# Reading a minibinder interface with a Bacteroidota restriction endonuclease

The target, a restriction endonuclease from Bacteroidota: MELFEQKKRTYTGPSNHNENPYGYYDRSARKDISVIRETLNEWFRKYPNDEKLELRNSFKKKFDDCFYELFLHQLFTKLGFDIQVHPDLPNTSKKPDFLLKKGDLELYAEAKIVKNKSHQQEAIERKINEFYDNISKLDSKGFLLIIDTLILKSNNQPSTKRLIKRIEEEIEKLDPDLVTEEISTKGFESTPIIEIENEDILLRIKPIPVVKSARDKKKRPIGMYPMESFWGGGEDSLKESISMKAKRYGKLDKPFIVCVNTLDVKTSGTHDIENAIWGSSAISWSTNPDNKDEKWIRKRDGVFLGEKEPKLKSLSGVLVTKVFTHNIPVANYWLYKHPFSENGLEFNSLGLKFNFVENGKIKSELGDDLGNILKIENDWLNK

The starting minibinder, 64 residues long: MKIKAPKDFDDAIELMKAIIEDLGFEAESVPSSNPDLAYVIGRPPDPKLWSSESIRLKGRVWRF

All structures and binding effects described here are predicted by computation, not measured in a laboratory.

The site is broad. The binder's N-terminal loop lies on a hydrophobic patch formed by target I183, F188, I208 and V211. Its third strand pairs with the target backbone at E228 and F230, and its loop at positions 32–36 reaches target F324, H326 and R30. Each candidate is compared with the reference, the best design so far, which is initially the starting sequence.

## I19F/S32L

I19F/S32L comes out behind in the prediction. In the reference, binder I19 in the first helix rests against target F188, and the backbone of loop residue S32 hydrogen-bonds to target H326. The candidate cannot be placed reliably, so its contacts offer no explanation, and neither mutation can be singled out.

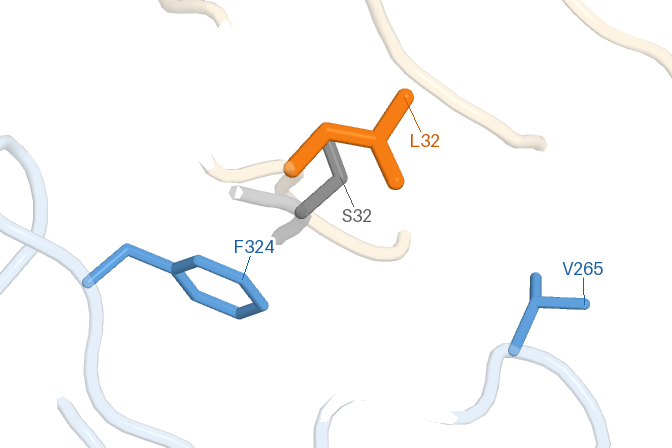
Binder S32L near target V265 and F324, with the old side chain gray, the new one orange and target residues blue. Here and below, any dashes link polar atoms that lie close in one sampled model; only those that persist from model to model count as bonds in the text.

## S33Q

S33Q leaves the prediction essentially unchanged. The longer loop side chain stays against target F324 and adds a hydrogen bond to target D64, while binder I41 loses contact with target F230. Gain and loss may cancel, and the starting design remains the reference.

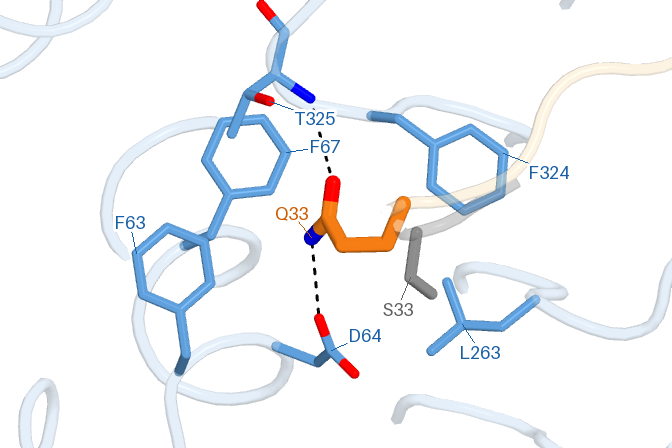
Binder S33Q with target F63, D64, F67, L263, F324 and T325.

## F64I

F64I is predicted to stabilize the complex greatly and becomes the reference. The binder's C-terminal residue leaves target M224 for L144, K219 and R220, where isoleucine can meet a leucine and the aliphatic portions of basic side chains.

The whole pose shifts too. Binder M1 gains backbone hydrogen bonds to target F188 and E189, while binder F9 and V30 lose contacts. The benefit may come from this new seating more than from isoleucine itself.

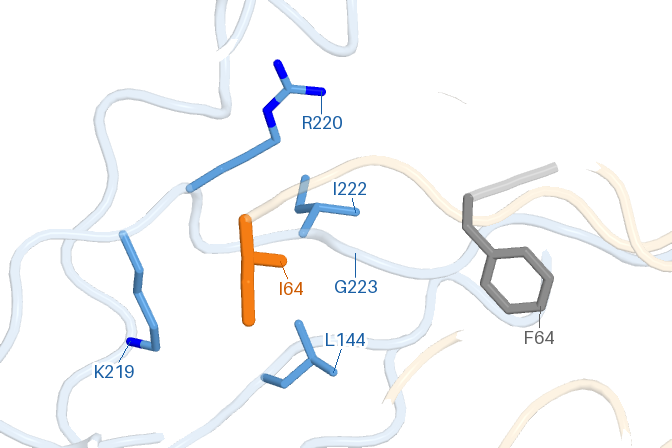
Binder F64I, with the old binder laid onto the new pose, beside target L144, K219, R220, I222 and G223.

## Y39W

With Y39W, the modelled interface holds level. Either aromatic ring on the second strand lies against target V265, so the larger indole apparently finds nothing more to cover. A new hydrogen bond from binder R60 to target N129 brings no clear advantage, and Y39 stays.

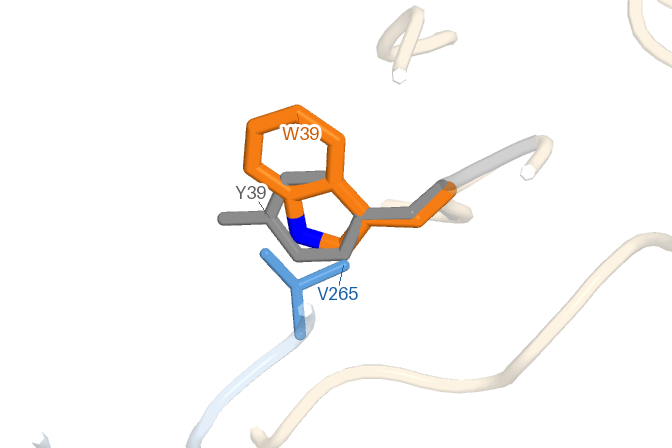
Binder Y39W beside target V265.

## I55Y/I64A

I55Y/I64A comes out about even in the prediction and is not kept. Tyrosine at loop position 55 preserves packing against target S229 and W231 and adds a hydrogen bond to S229. Alanine at 64 retains target R220 but loses L144 and K219. The mutations may offset each other, or both may matter little.

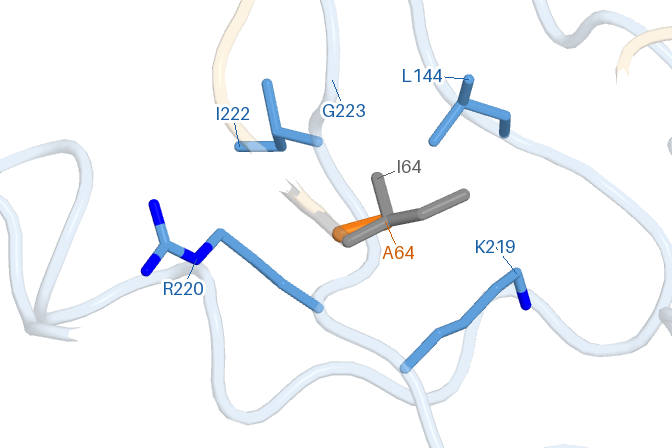
Binder I64A with target L144, K219, R220, I222 and G223.

## A5L/I64F

The modelled interface improves with A5L/I64F, making this candidate the reference. In the N-terminal loop, A5 touches target V211, whereas leucine reaches target T180, I208 and P209, a largely nonpolar surface suited to a longer aliphatic side chain. Binder S33 also gains contact with target L263.

Position 64 returns to phenylalanine yet keeps isoleucine's target partners, L144, K219 and R220, so that seating does not require isoleucine. The contacts point toward leucine as the source of the gain, although this comparison alone cannot separate the mutations.

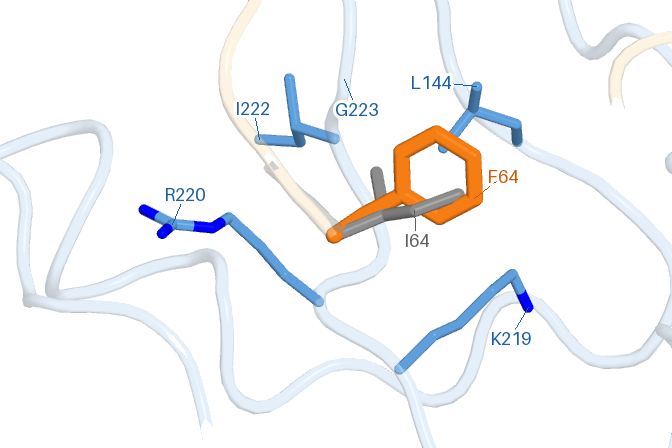
Binder I64F with target L144, K219, R220, I222 and G223.

## K48R/L57K

K48R/L57K is predicted neither to stabilize nor to destabilize the complex appreciably. Loop residue K48 lies against target I283 and forms a salt bridge with target E294; arginine only grazes E294 and W296. On the third strand, lysine at 57 keeps contact with target M227 and exchanges packing against S229 for a hydrogen bond, perhaps compensating. Neither mutation is carried forward.

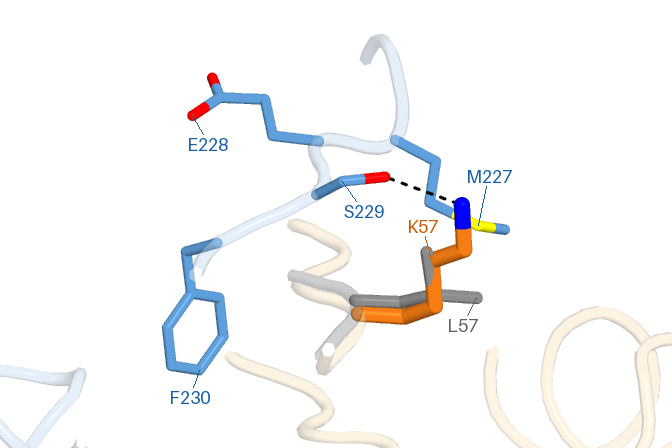
Binder L57K alongside target M227, E228, S229 and F230.

## V61L/W62F

The prediction hardly moves for V61L/W62F, so the reference stands. At the end of the third strand, leucine packs against target M224, which valine only brushes. Phenylalanine at 62 keeps target H17, Y225 and the backbone hydrogen bond to G223, trading R220 for S15 and N16. Elsewhere, binder L5 loses target I208. Contacts seem to be redistributed without net benefit.

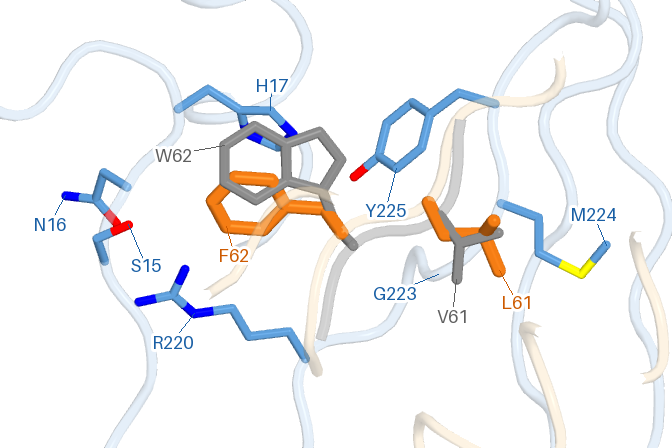
Binder V61L/W62F with target S15, N16, H17, R220, G223, M224 and Y225.

## S33D

S33D comes out level in the prediction and is set aside. Aspartate preserves the loop's contacts with target L263 and F324 but brings a negative charge close to target D64. Any repulsion appears mild, possibly because solvent screens it.

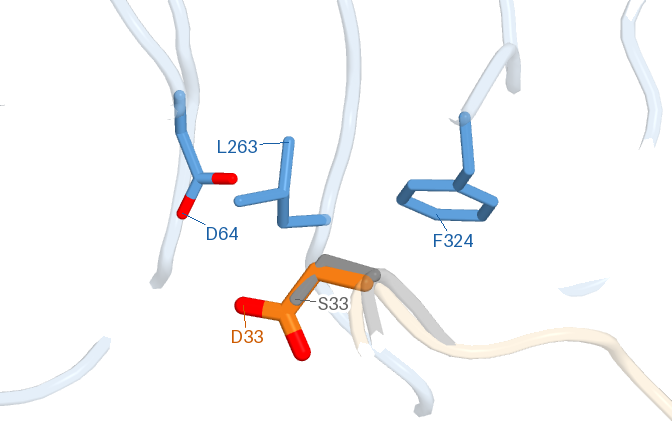
Binder S33D near target D64, L263 and F324.

## L5P/V30Q

With L5P/V30Q, the modelled interface deteriorates sharply, and the candidate is dropped. Proline at 5 keeps target T180 but exchanges I208 and P209 for V210 and V211. On the first strand, glutamine at 30 settles against target V265 and S268, where valine only skims S268 and K322.

The pose shifts, and although binder R43 gains contacts, binder M1 loses its hold on target F188 and E189. Proline's constrained backbone may misdirect the N-terminal loop, but V30Q could also contribute.

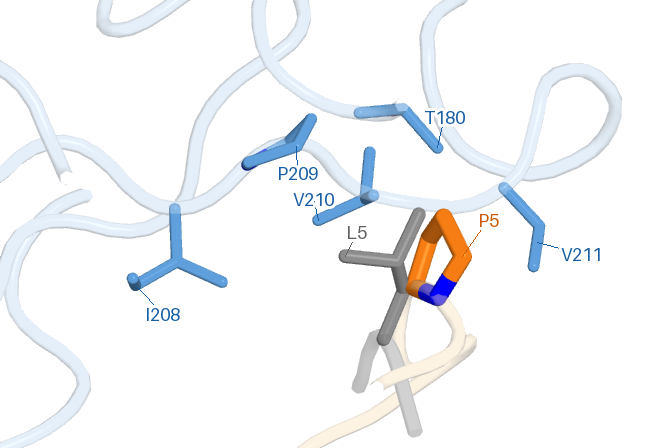
Binder L5P with target T180, I208, P209, V210 and V211.

## P35L/L57M

P35L/L57M makes little predicted difference and is not adopted. Leucine at loop position 35 keeps target H326 but loses Y25. Flexible methionine at 57 adds target E228 to the existing M227 and S229 contacts. Among the other changes, binder M16 and I19 reach target M227 while binder W62 loses target R220, suggesting another even exchange.

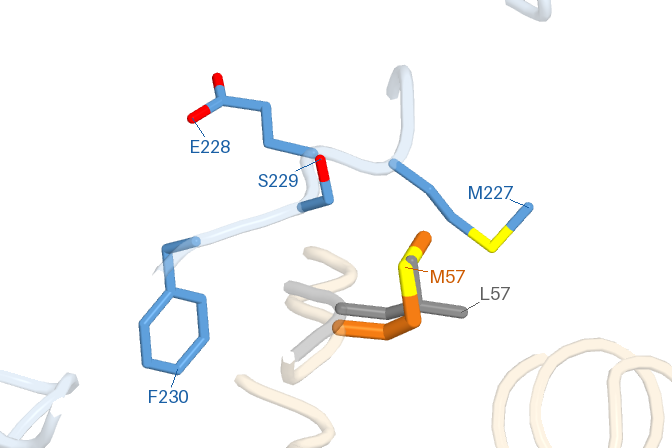
Binder L57M alongside target M227, E228, S229 and F230.

## P31F

For P31F, the modelled interface is about as good as before. Proline on the first strand touches target F324, and phenylalanine extends to H326, N327 and V330 as well. Binder P35 gains target I33, while binder S33 loses target L263. The contacts do not explain why wider coverage brings no gain. P31 stays.

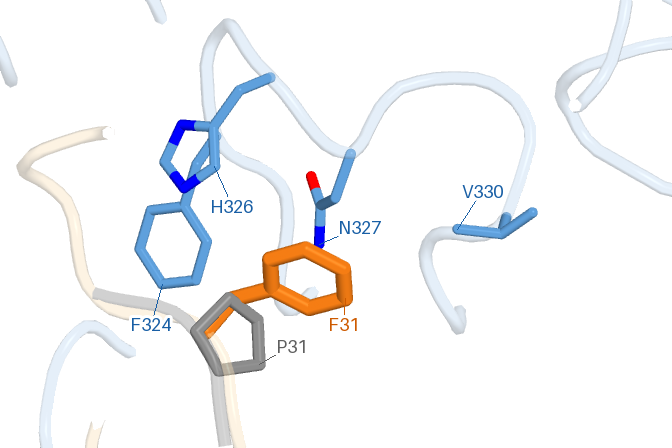
Binder P31F with target F324, H326, N327 and V330.

## R56Y

R56Y roughly ties with the reference in the prediction and does not replace it. Arginine on the third strand forms a salt bridge with target D272 and hydrogen-bonds to the backbone of target G232 and K266. Tyrosine gives these up, and binder R43 also loses its bridge to D272. However, tyrosine lies against G232 and preserves both packing and backbone pairing with target F230, which may matter more here than charge.

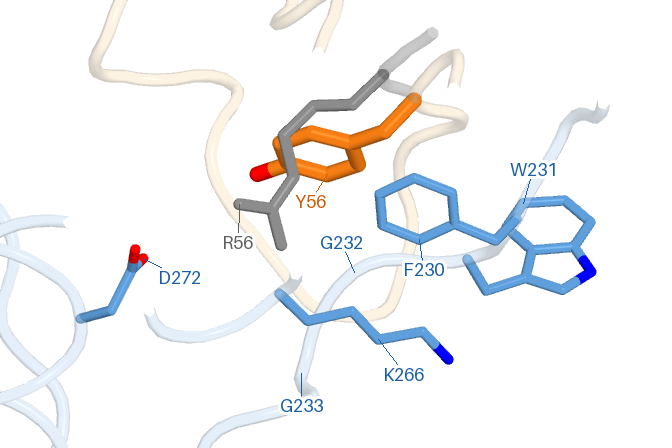
Binder R56Y with target F230, W231, G232, G233, K266 and D272.

## The final design

The best design overall is the A5L/I64F candidate: MKIKLPKDFDDAIELMKAIIEDLGFEAESVPSSNPDLAYVIGRPPDPKLWSSESIRLKGRVWRF

It comes out far ahead of the start in the prediction, with a confidently modelled interface. Because I64F reverses F64I, its only net mutation is A5L. Comparison with the start therefore isolates that leucine, although its predicted benefit comes with a changed pose and may extend beyond local packing.

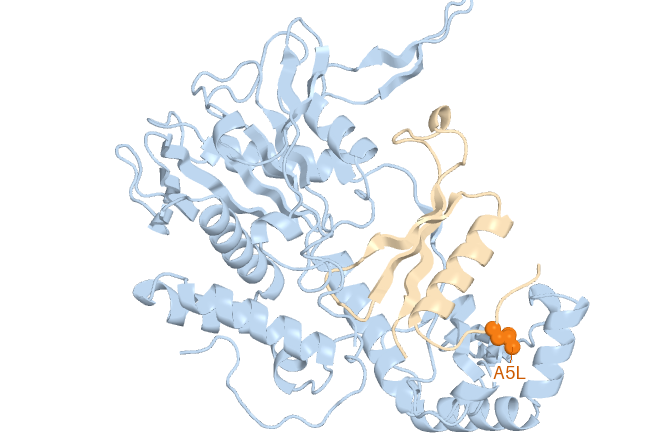
The final complex, with the target pale blue, the binder pale orange and the A5L side chain as orange spheres.

## What this target wants from a binder

The predictions favor an N-terminal loop fitted to the hydrophobic patch: leucine at binder position 5 against target T180, I208 and P209, supported by binder I3 and backbone hydrogen bonds from M1 and P6. At the other end, they favor a hydrophobic residue 64 seated against target L144, K219 and R220, which both isoleucine and phenylalanine can reach.

Between these ends, binder positions 56, 58, 60 and 62 pair with the target backbone. Arginine or tyrosine serves at 56, and tryptophan or, alongside V61L, phenylalanine at 62. Position 39 accepts either aromatic tried, and 33 accepts several polar side chains. Extra bulk at 31 or 39, or an extra hydrogen bond at 33, brings no predicted gain.

The combinations to avoid are I19F/S32L and especially L5P/V30Q. Both alter a residue facing the hydrophobic patch, which suggests preserving that fit, though neither isolates the cause.